# Fitting a nanobody to a bacterial thioesterase

The starting design is a 113-residue nanobody that sits across a loop, a strand and a helix of a bacterial thioesterase. All structures and binding outcomes here come from computation, not measurement.

Target: MSFTKTYTVKDEHIDVQNIMDGLYYPFYMEWCRHDFIREVLGFDFEEQAHKGVNMVLSEYSLKFVRSLKSGDEFTVSCELFGDAKGLPRLHFKQTITCKNKVMTTGMFTGTCISAGGRPYLPESILEKIAGQPVLE

Starting binder: DVQLVESGGGLVQPGGSLRLSCAASESISSIYLMAWYRQGPGEQRELVAVIYSGGITQYADSVKGRFTISRDNAKNMVYLLMSNLRPEDTAVYYCNRGSNSPWGQGTQVTVSS

Computed backbone of the complex, before any changes:
């Protein structure tokens, strides 16, 4: 069962073709993903940053299927996957859906960086990802 | 259900060494991570060391430089080599694949002069 959040397309994100500019899709995805990280993974960005621990992205990709328009209400999902190569990495699969149709899909890959500069997974995240499927 | 059996604990003097073993009932080669935890008297269970299937290891600050986690996939074994042991390392040590799995009985390590 995936984590979801609902948003409405902001007028300032609409381009001259009267559709949402492709550059804003990852903003909405990030908003949803940050809520997932806080609410599901128990990772408080401010608290962890104070300890020198940061969650960072290494890469992401998006596939655009259908355009969102002004005033559209859409949902963003967020699913967590482990790393098939057995590295301390997080894979977030996210899908934007509007009126039961897929609009955009995304895959975001990241990790936590300790104060010593090494990738690792804090205990709360490690316990959550240990039970998740891996990304093939 | 992967069954995990811990062994190798005992009574040891401060500064001493022990090697803990974790025997798995089935293959561990595809398991994303294996970990050692410990629980001292009246304390919460805490993570001590992790080994990911890709070979990367991770340690609690309190044991860095003294403890080494390793795995032998052919024998379905996970090890914790503990050196320069201190009284505060006294605990029951558990092997687990994450908090999603049943806990074994653990193996007692007592560091006392």
């Amino acid at each position: 069962m995936s984590f979801t959040k609902t948003y409405t397309v902001k007028d300032e994100h609409i381009d001259v073709q009267n559709i949402m500019d492709g550059l804003y899709y990852p903003f909405y995805m990030e908003w949803c993903r940050h809520d997932f990280i806080r609410e599901v993974l128990g990772f408080d960005f401010e608290e962890q940053a104070h300890k020198g621990v940061n969650m960072v992205l290494s890469e992401y990709s998006l596939k655009f299927v259908r355009s969102l328009k002004s005033g559209d209400e859409f949902t963003v999902s967020c699913e967590l996957f482990g790393d098939a190569k057995g590295l301390p990495r997080l894979h977030f699969k996210q899908t934007i859906t509007c009126k039961n149709k897929v609009m955009t899909t995304g895959m975001f890959t990241g990790t936590c960086i300790s104060a010593g500069g090494r990738p690792y997974l804090p205990e709360s995240i490690l316990e959550k990802i240990a039970g998740q499927p891996v990304l093939e | 259900d992967v069954q995990l059996v811990e062994s190798g604990g005992g009574l040891v003097q401060p500064g001493g060494s022990l090697r803990l073993s974790c025997a798995a009932s089935e293959s561990i080669s595809s398991i994303y991570l294996m970990a050692w935890y410990r629980q001292g008297p009246g304390e919460q269970r805490e993570l001590v060391a992790v080994i990911y299937s890709g070979g990367i290891t991770q340690y609690a600050d309190s044991v860095k430089g003294r403890f080494t986690i390793s795995r032998d996939n052919a024998k379905n074994m996970v090890y914790l080599l503990m050196s320069n042991l201190r009284p505060e390392d006294t605990a029951v040590y558990y092997c687990n694949r994450g908090s999603n799995s049943p806990w074994g009985q653990g193996t007692q390590v007592t560091v006392s002069s």

Numbering runs sequentially along each chain, without an antibody scheme. The binder's Tyr32, in CDR1, and Tyr52, Gly54 and Ile56, in CDR2, meet the target loop spanning Asp83 to Arg89. Binder Gln58 lies against the strand at target Tyr120, while binder Leu33, Leu47, Val50 and Ser99 face the helix running from target Glu123 to Ala130.

Each trial makes one swap in the reference, meaning the best design so far.

## CDR2 and CDR3

Binder Ser53 only grazes target Gly86. True or false: S53L weakens binding?

Prediction: True, by a wide margin. No reliable pose emerges, so the cause is uncertain, though leucine may be too bulky beside the target loop.

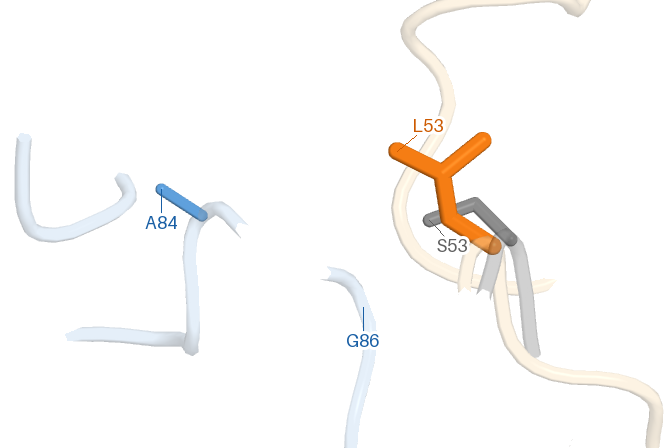
S53L near Ala84 and Gly86, with the old side chain gray, the new one orange and target residues blue. Only one of the repeated predictions is pictured each time, with dashes for its possible hydrogen bonds; a bond that most other predictions lack is treated as absent in the text.

In CDR3, Ser99 rests against target Glu127. What verdict would you give S99I?

Prediction: Unfavourable; binding goes down. The variant cannot be placed with confidence. A greasy isoleucine may be a poorer neighbour than serine for a charged glutamate.

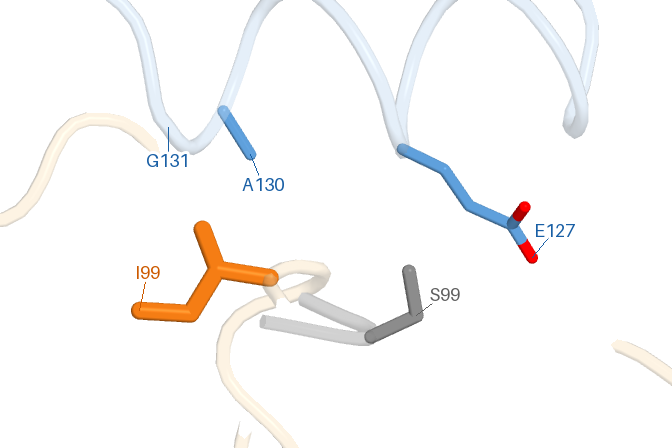
S99I with target Glu127, Ala130 and Gly131.

Binder Gly54 shares a backbone-to-backbone hydrogen bond with target Gly86. Would G54F raise or lower binding?

Prediction: Lower it sharply. The model settles on no dependable arrangement. Glycine allows close approaches and unusual backbone angles, which phenylalanine may prevent.

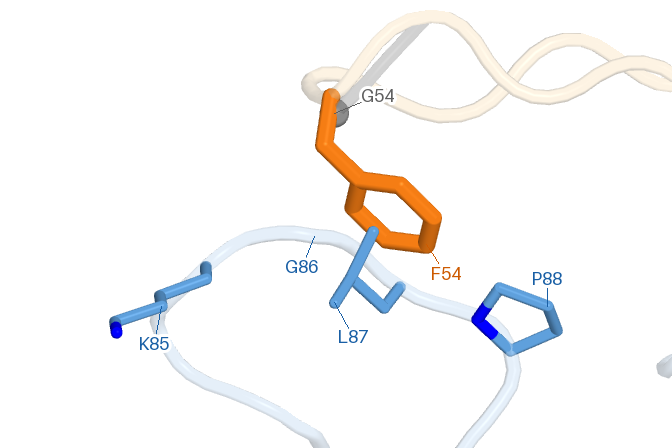
G54F laid onto the reference pose, beside target Lys85 through Pro88.

Binder Tyr52 presses against target Pro88 and Leu121. Does Y52F gain or lose affinity?

Prediction: It gains affinity, and Y52F is carried forward in the new reference. Phe52 keeps both contacts and adds target Leu126, which binder Val50 stops touching. Without its hydroxyl, the ring probably suits this nonpolar patch better.

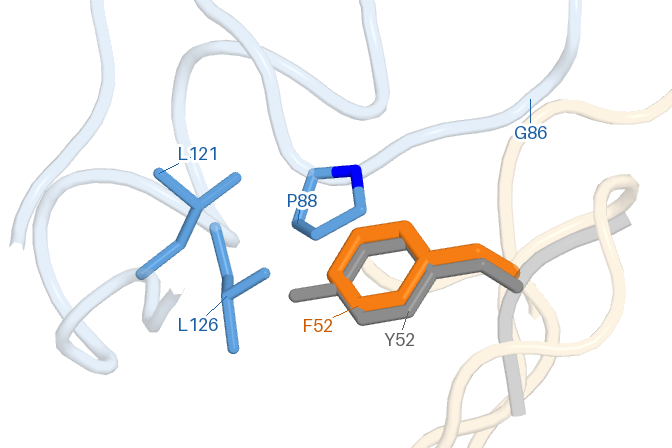
Y52F with target Pro88, Leu121 and Leu126.

Binder Phe52 now lies among target Pro88, Leu121 and Leu126. If you need a binder at least as good as the reference, does F52S clear that bar?

Prediction: No, it falls far short. There is no convincing pose, plausibly because small, polar serine leaves the hydrophobic patch uncovered.

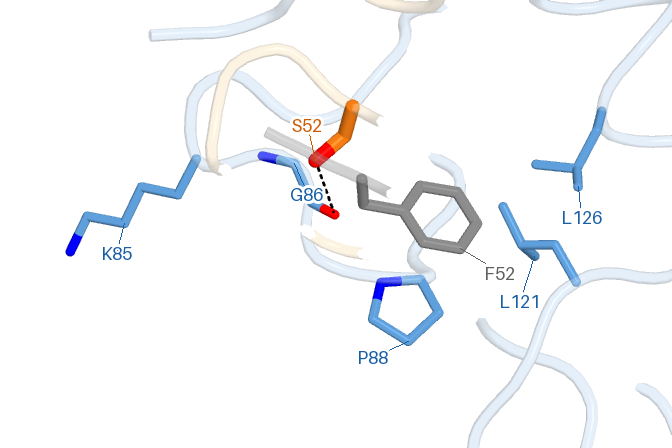
F52S with target Pro88, Leu121 and Leu126.

Binder Ser53 still just brushes target Gly86. With Phe52 in place, would S53L bind less well than the reference?

Prediction: Yes, less well. Leu53 only skims target Lys85 and Gly86, and these faint contacts do not explain the loss.

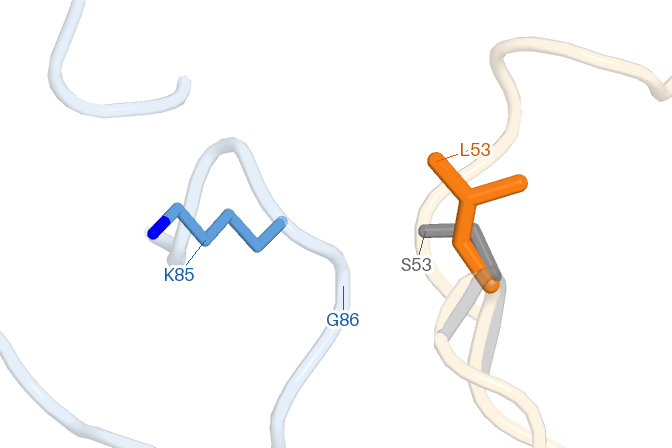
S53L with target Lys85 and Gly86.

## Along the target's Gly86 loop

Binder Tyr32 touches target Asp83, Gly86, Leu87 and Ile129, and hydrogen-bonds to Leu87's backbone. True or false: Y32F makes a weaker binder?

Prediction: True, it becomes weaker. Phe32 keeps the other partners but loses both the bond and the packing with Leu87. Unlike the hydroxyl at binder position 52, this one appears to do useful work.

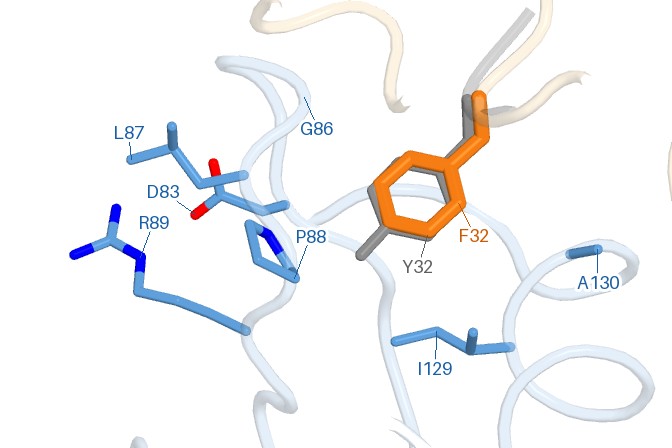
Y32F with target Asp83, Gly86, Leu87 and Ile129.

Binder Ser53 makes only glancing contact with target Gly86. What is your verdict on S53A?

Prediction: Neutral; binding is about flat, and the reference keeps serine. Ala53 grazes Gly86 in the same way, suggesting that serine's hydroxyl contributes little.

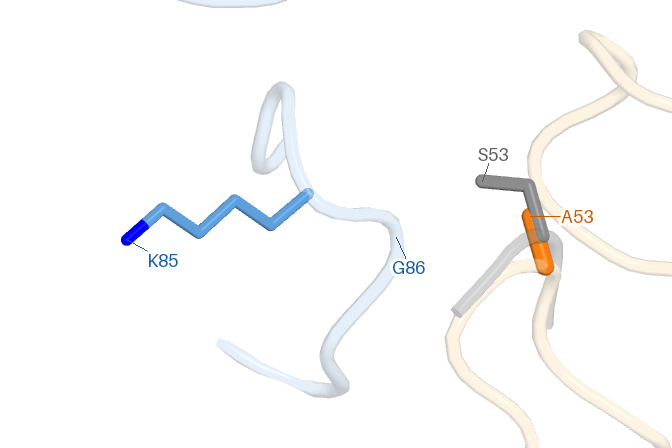
S53A with target Lys85 and Gly86.

Binder Gly54 meets target Gly86 through their backbone hydrogen bond. Should G54Q raise or lower binding relative to the reference?

Prediction: Lower it, most likely. Gln54 keeps the bond and adds packing against target Gly86 and Leu87, while binder Ser99 shifts from target Ala130 to Glu127. Losing glycine's backbone freedom may cost more than the added contacts repay.

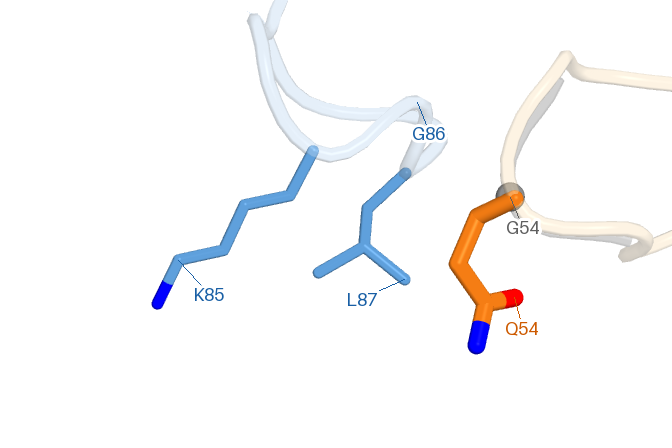
G54Q with target Lys85, Gly86 and Leu87.

Binder Tyr32 bridges the target's loop and Ile129 in its helix. Does Y32V gain or lose affinity?

Prediction: It loses affinity. Val32 scarcely reaches target Ile129 and Val134, and the loop contacts disappear. Valine seems too short to span the gap, and its side chain cannot form hydrogen bonds.

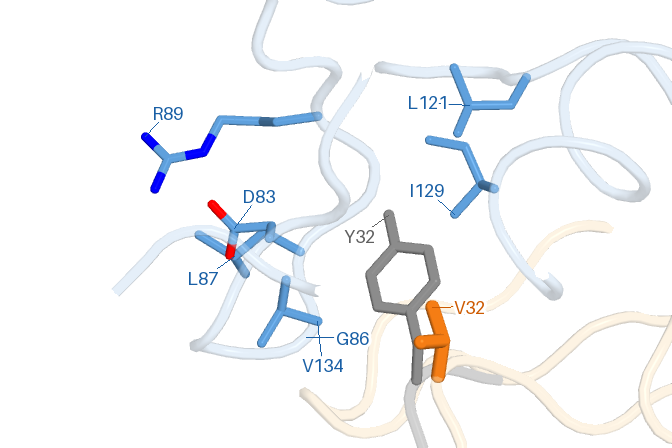
Y32V with target Leu87, Ile129 and Val134.

Binder Gly54 remains bonded to the backbone of target Gly86. Does G54F, now alongside Phe52, at least match the reference?

Prediction: No, it misses by a long way. Again no trustworthy pose appears, suggesting that a large ring fits poorly here with either tyrosine or phenylalanine at binder position 52.

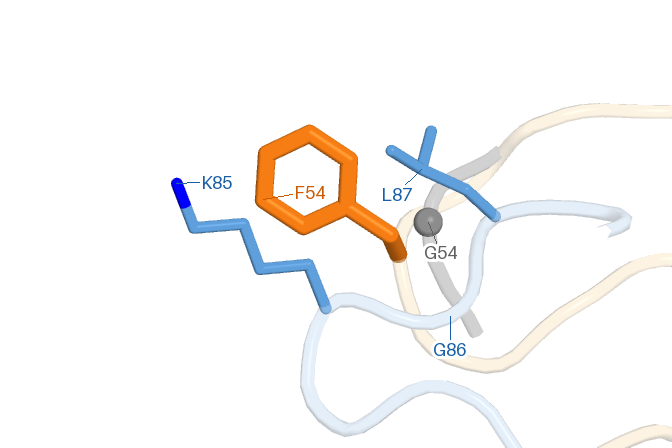
G54F with target Lys85, Gly86 and Leu87.

Binder Tyr32 combines ring packing with a hydrogen bond to target Leu87. Would Y32W bind less well than the reference?

Prediction: Yes, less well. Trp32 still bonds to Leu87's backbone and touches target Gly82, Asp83, Gly86, Leu90, Leu121, Ile129 and Val134. Binder Leu47 gains a hydrogen bond to target Glu123, and binder Ser99 trades contact with target Ala130 for a bond to Glu127's backbone. These richer contacts do not explain the result; accommodating the larger ring may introduce strain.

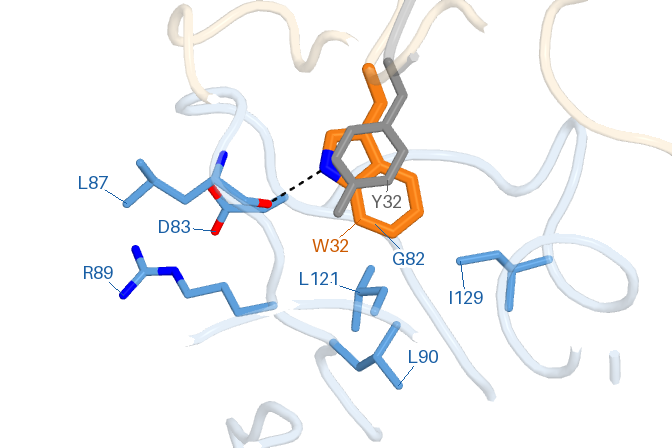
Y32W with target Asp83, Leu87, Leu90, Leu121 and Ile129.

## Around the target's strand and helix

Binder Gln58 leans on target Tyr120 and hydrogen-bonds to the backbone of target Leu121. True or false: Q58A weakens binding?

Prediction: True, and greatly. The variant has no clear placement. Alanine lacks glutamine's reach and its amide, so it probably gives up both interactions.

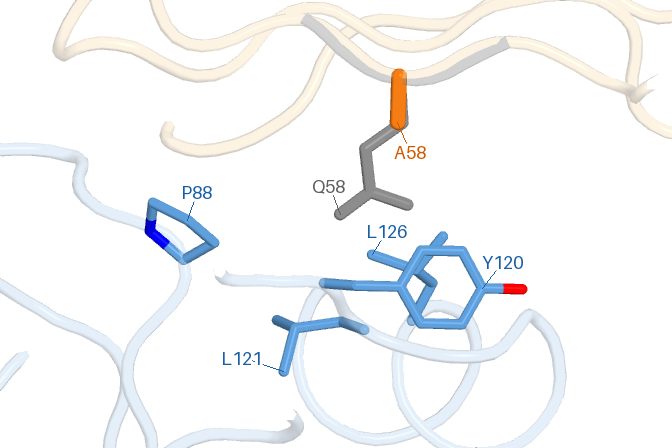
Q58A laid onto the reference pose, beside target Tyr120 and Leu121.

Binder Tyr32 contacts target Ile129 as well as Asp83, Gly86 and Leu87. How would you judge Y32R?

Prediction: Unfavourable; binding drops. Arg32 forms no salt bridge with Asp83. It instead bonds to the backbones of target Ile129 and Gln132 and rests on Val134, while binder Val50 regains target Leu126. These contacts apparently cannot replace tyrosine's hold on the loop.

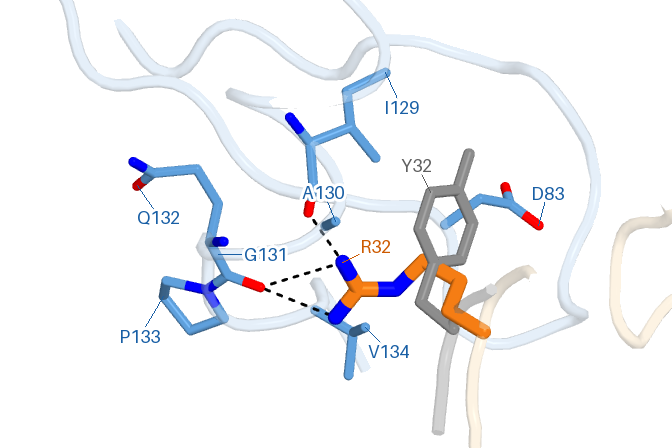
Y32R with target Asp83, Ile129, Gln132 and Val134.

Binder Ser53 sits just within reach of target Gly86. Would you expect S53I to raise or lower binding?

Prediction: Lower it substantially, with no credible pose. Since alanine is tolerated here while leucine and isoleucine are not, bulk is the likely problem.

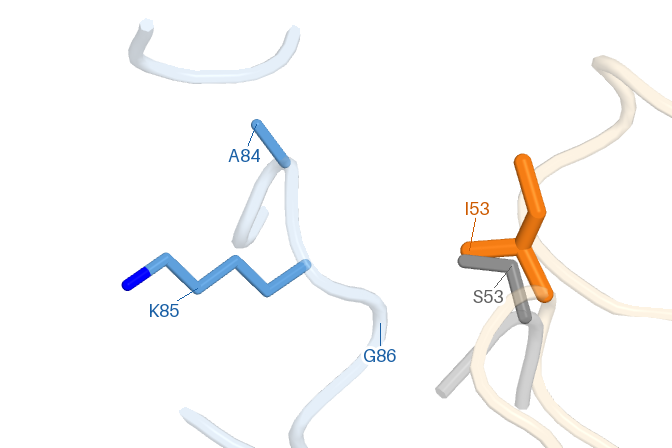
S53I with target Ala84, Lys85 and Gly86.

In the reference, binder Leu33 touches Ala130 on the target helix. Does L33Y gain or lose affinity?

Prediction: It gains affinity and becomes the reference. Tyr33 keeps Ala130, packs against target Leu126 and hydrogen-bonds to that residue's backbone, while binder Ser99 leaves Ala130. The ring probably covers more of the helix while bringing its hydroxyl to a backbone partner.

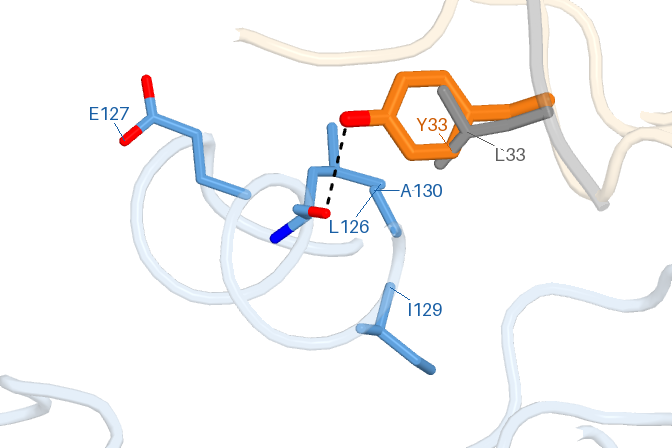
L33Y with target Leu126, Glu127, Ile129 and Ala130.

## The whole interface

The best design carries Y52F and L33Y. It is predicted to bind far better than the start, with moderate confidence in the modelled interface.

Final binder: DVQLVESGGGLVQPGGSLRLSCAASESISSIYYMAWYRQGPGEQRELVAVIFSGGITQYADSVKGRFTISRDNAKNMVYLLMSNLRPEDTAVYYCNRGSNSPWGQGTQVTVSS

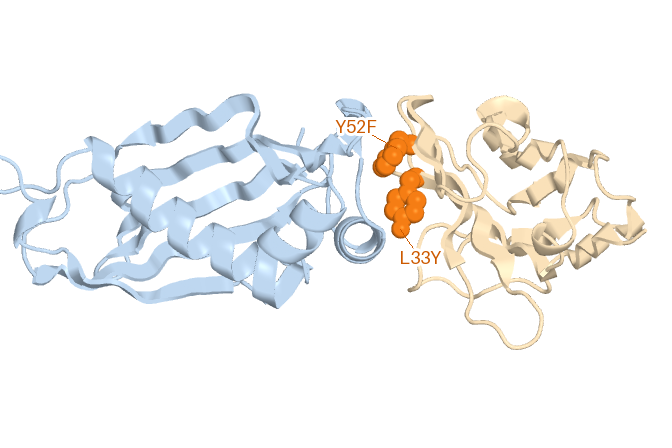
The final complex, with the target pale blue, the binder pale orange and the Y52F and L33Y side chains as orange spheres.

The predictions favour a binder that covers this target's nonpolar surfaces and hydrogen-bonds to its exposed backbone. Binder position 52 does best with phenylalanine against target Pro88, Leu121 and Leu126. Tyrosine is preferred where its hydroxyl can find a partner: binder Tyr33 bonds to the backbone of target Leu126, and binder Tyr32, in the final model, to those of target Leu87 and Arg89. Binder Gln58 supplies the length and amide to engage target Tyr120 and Leu121, with binder Leu47, Val50 and Ile56 adding packing nearby.

Beside the target loop, the predictions favour keeping the binder small, with serine or alanine at 53 and glycine at 54. They argue against bulk at either site, serine at 52, alanine at 58, isoleucine at 99, and replacing Tyr32, even with a larger ring that touches more of the target.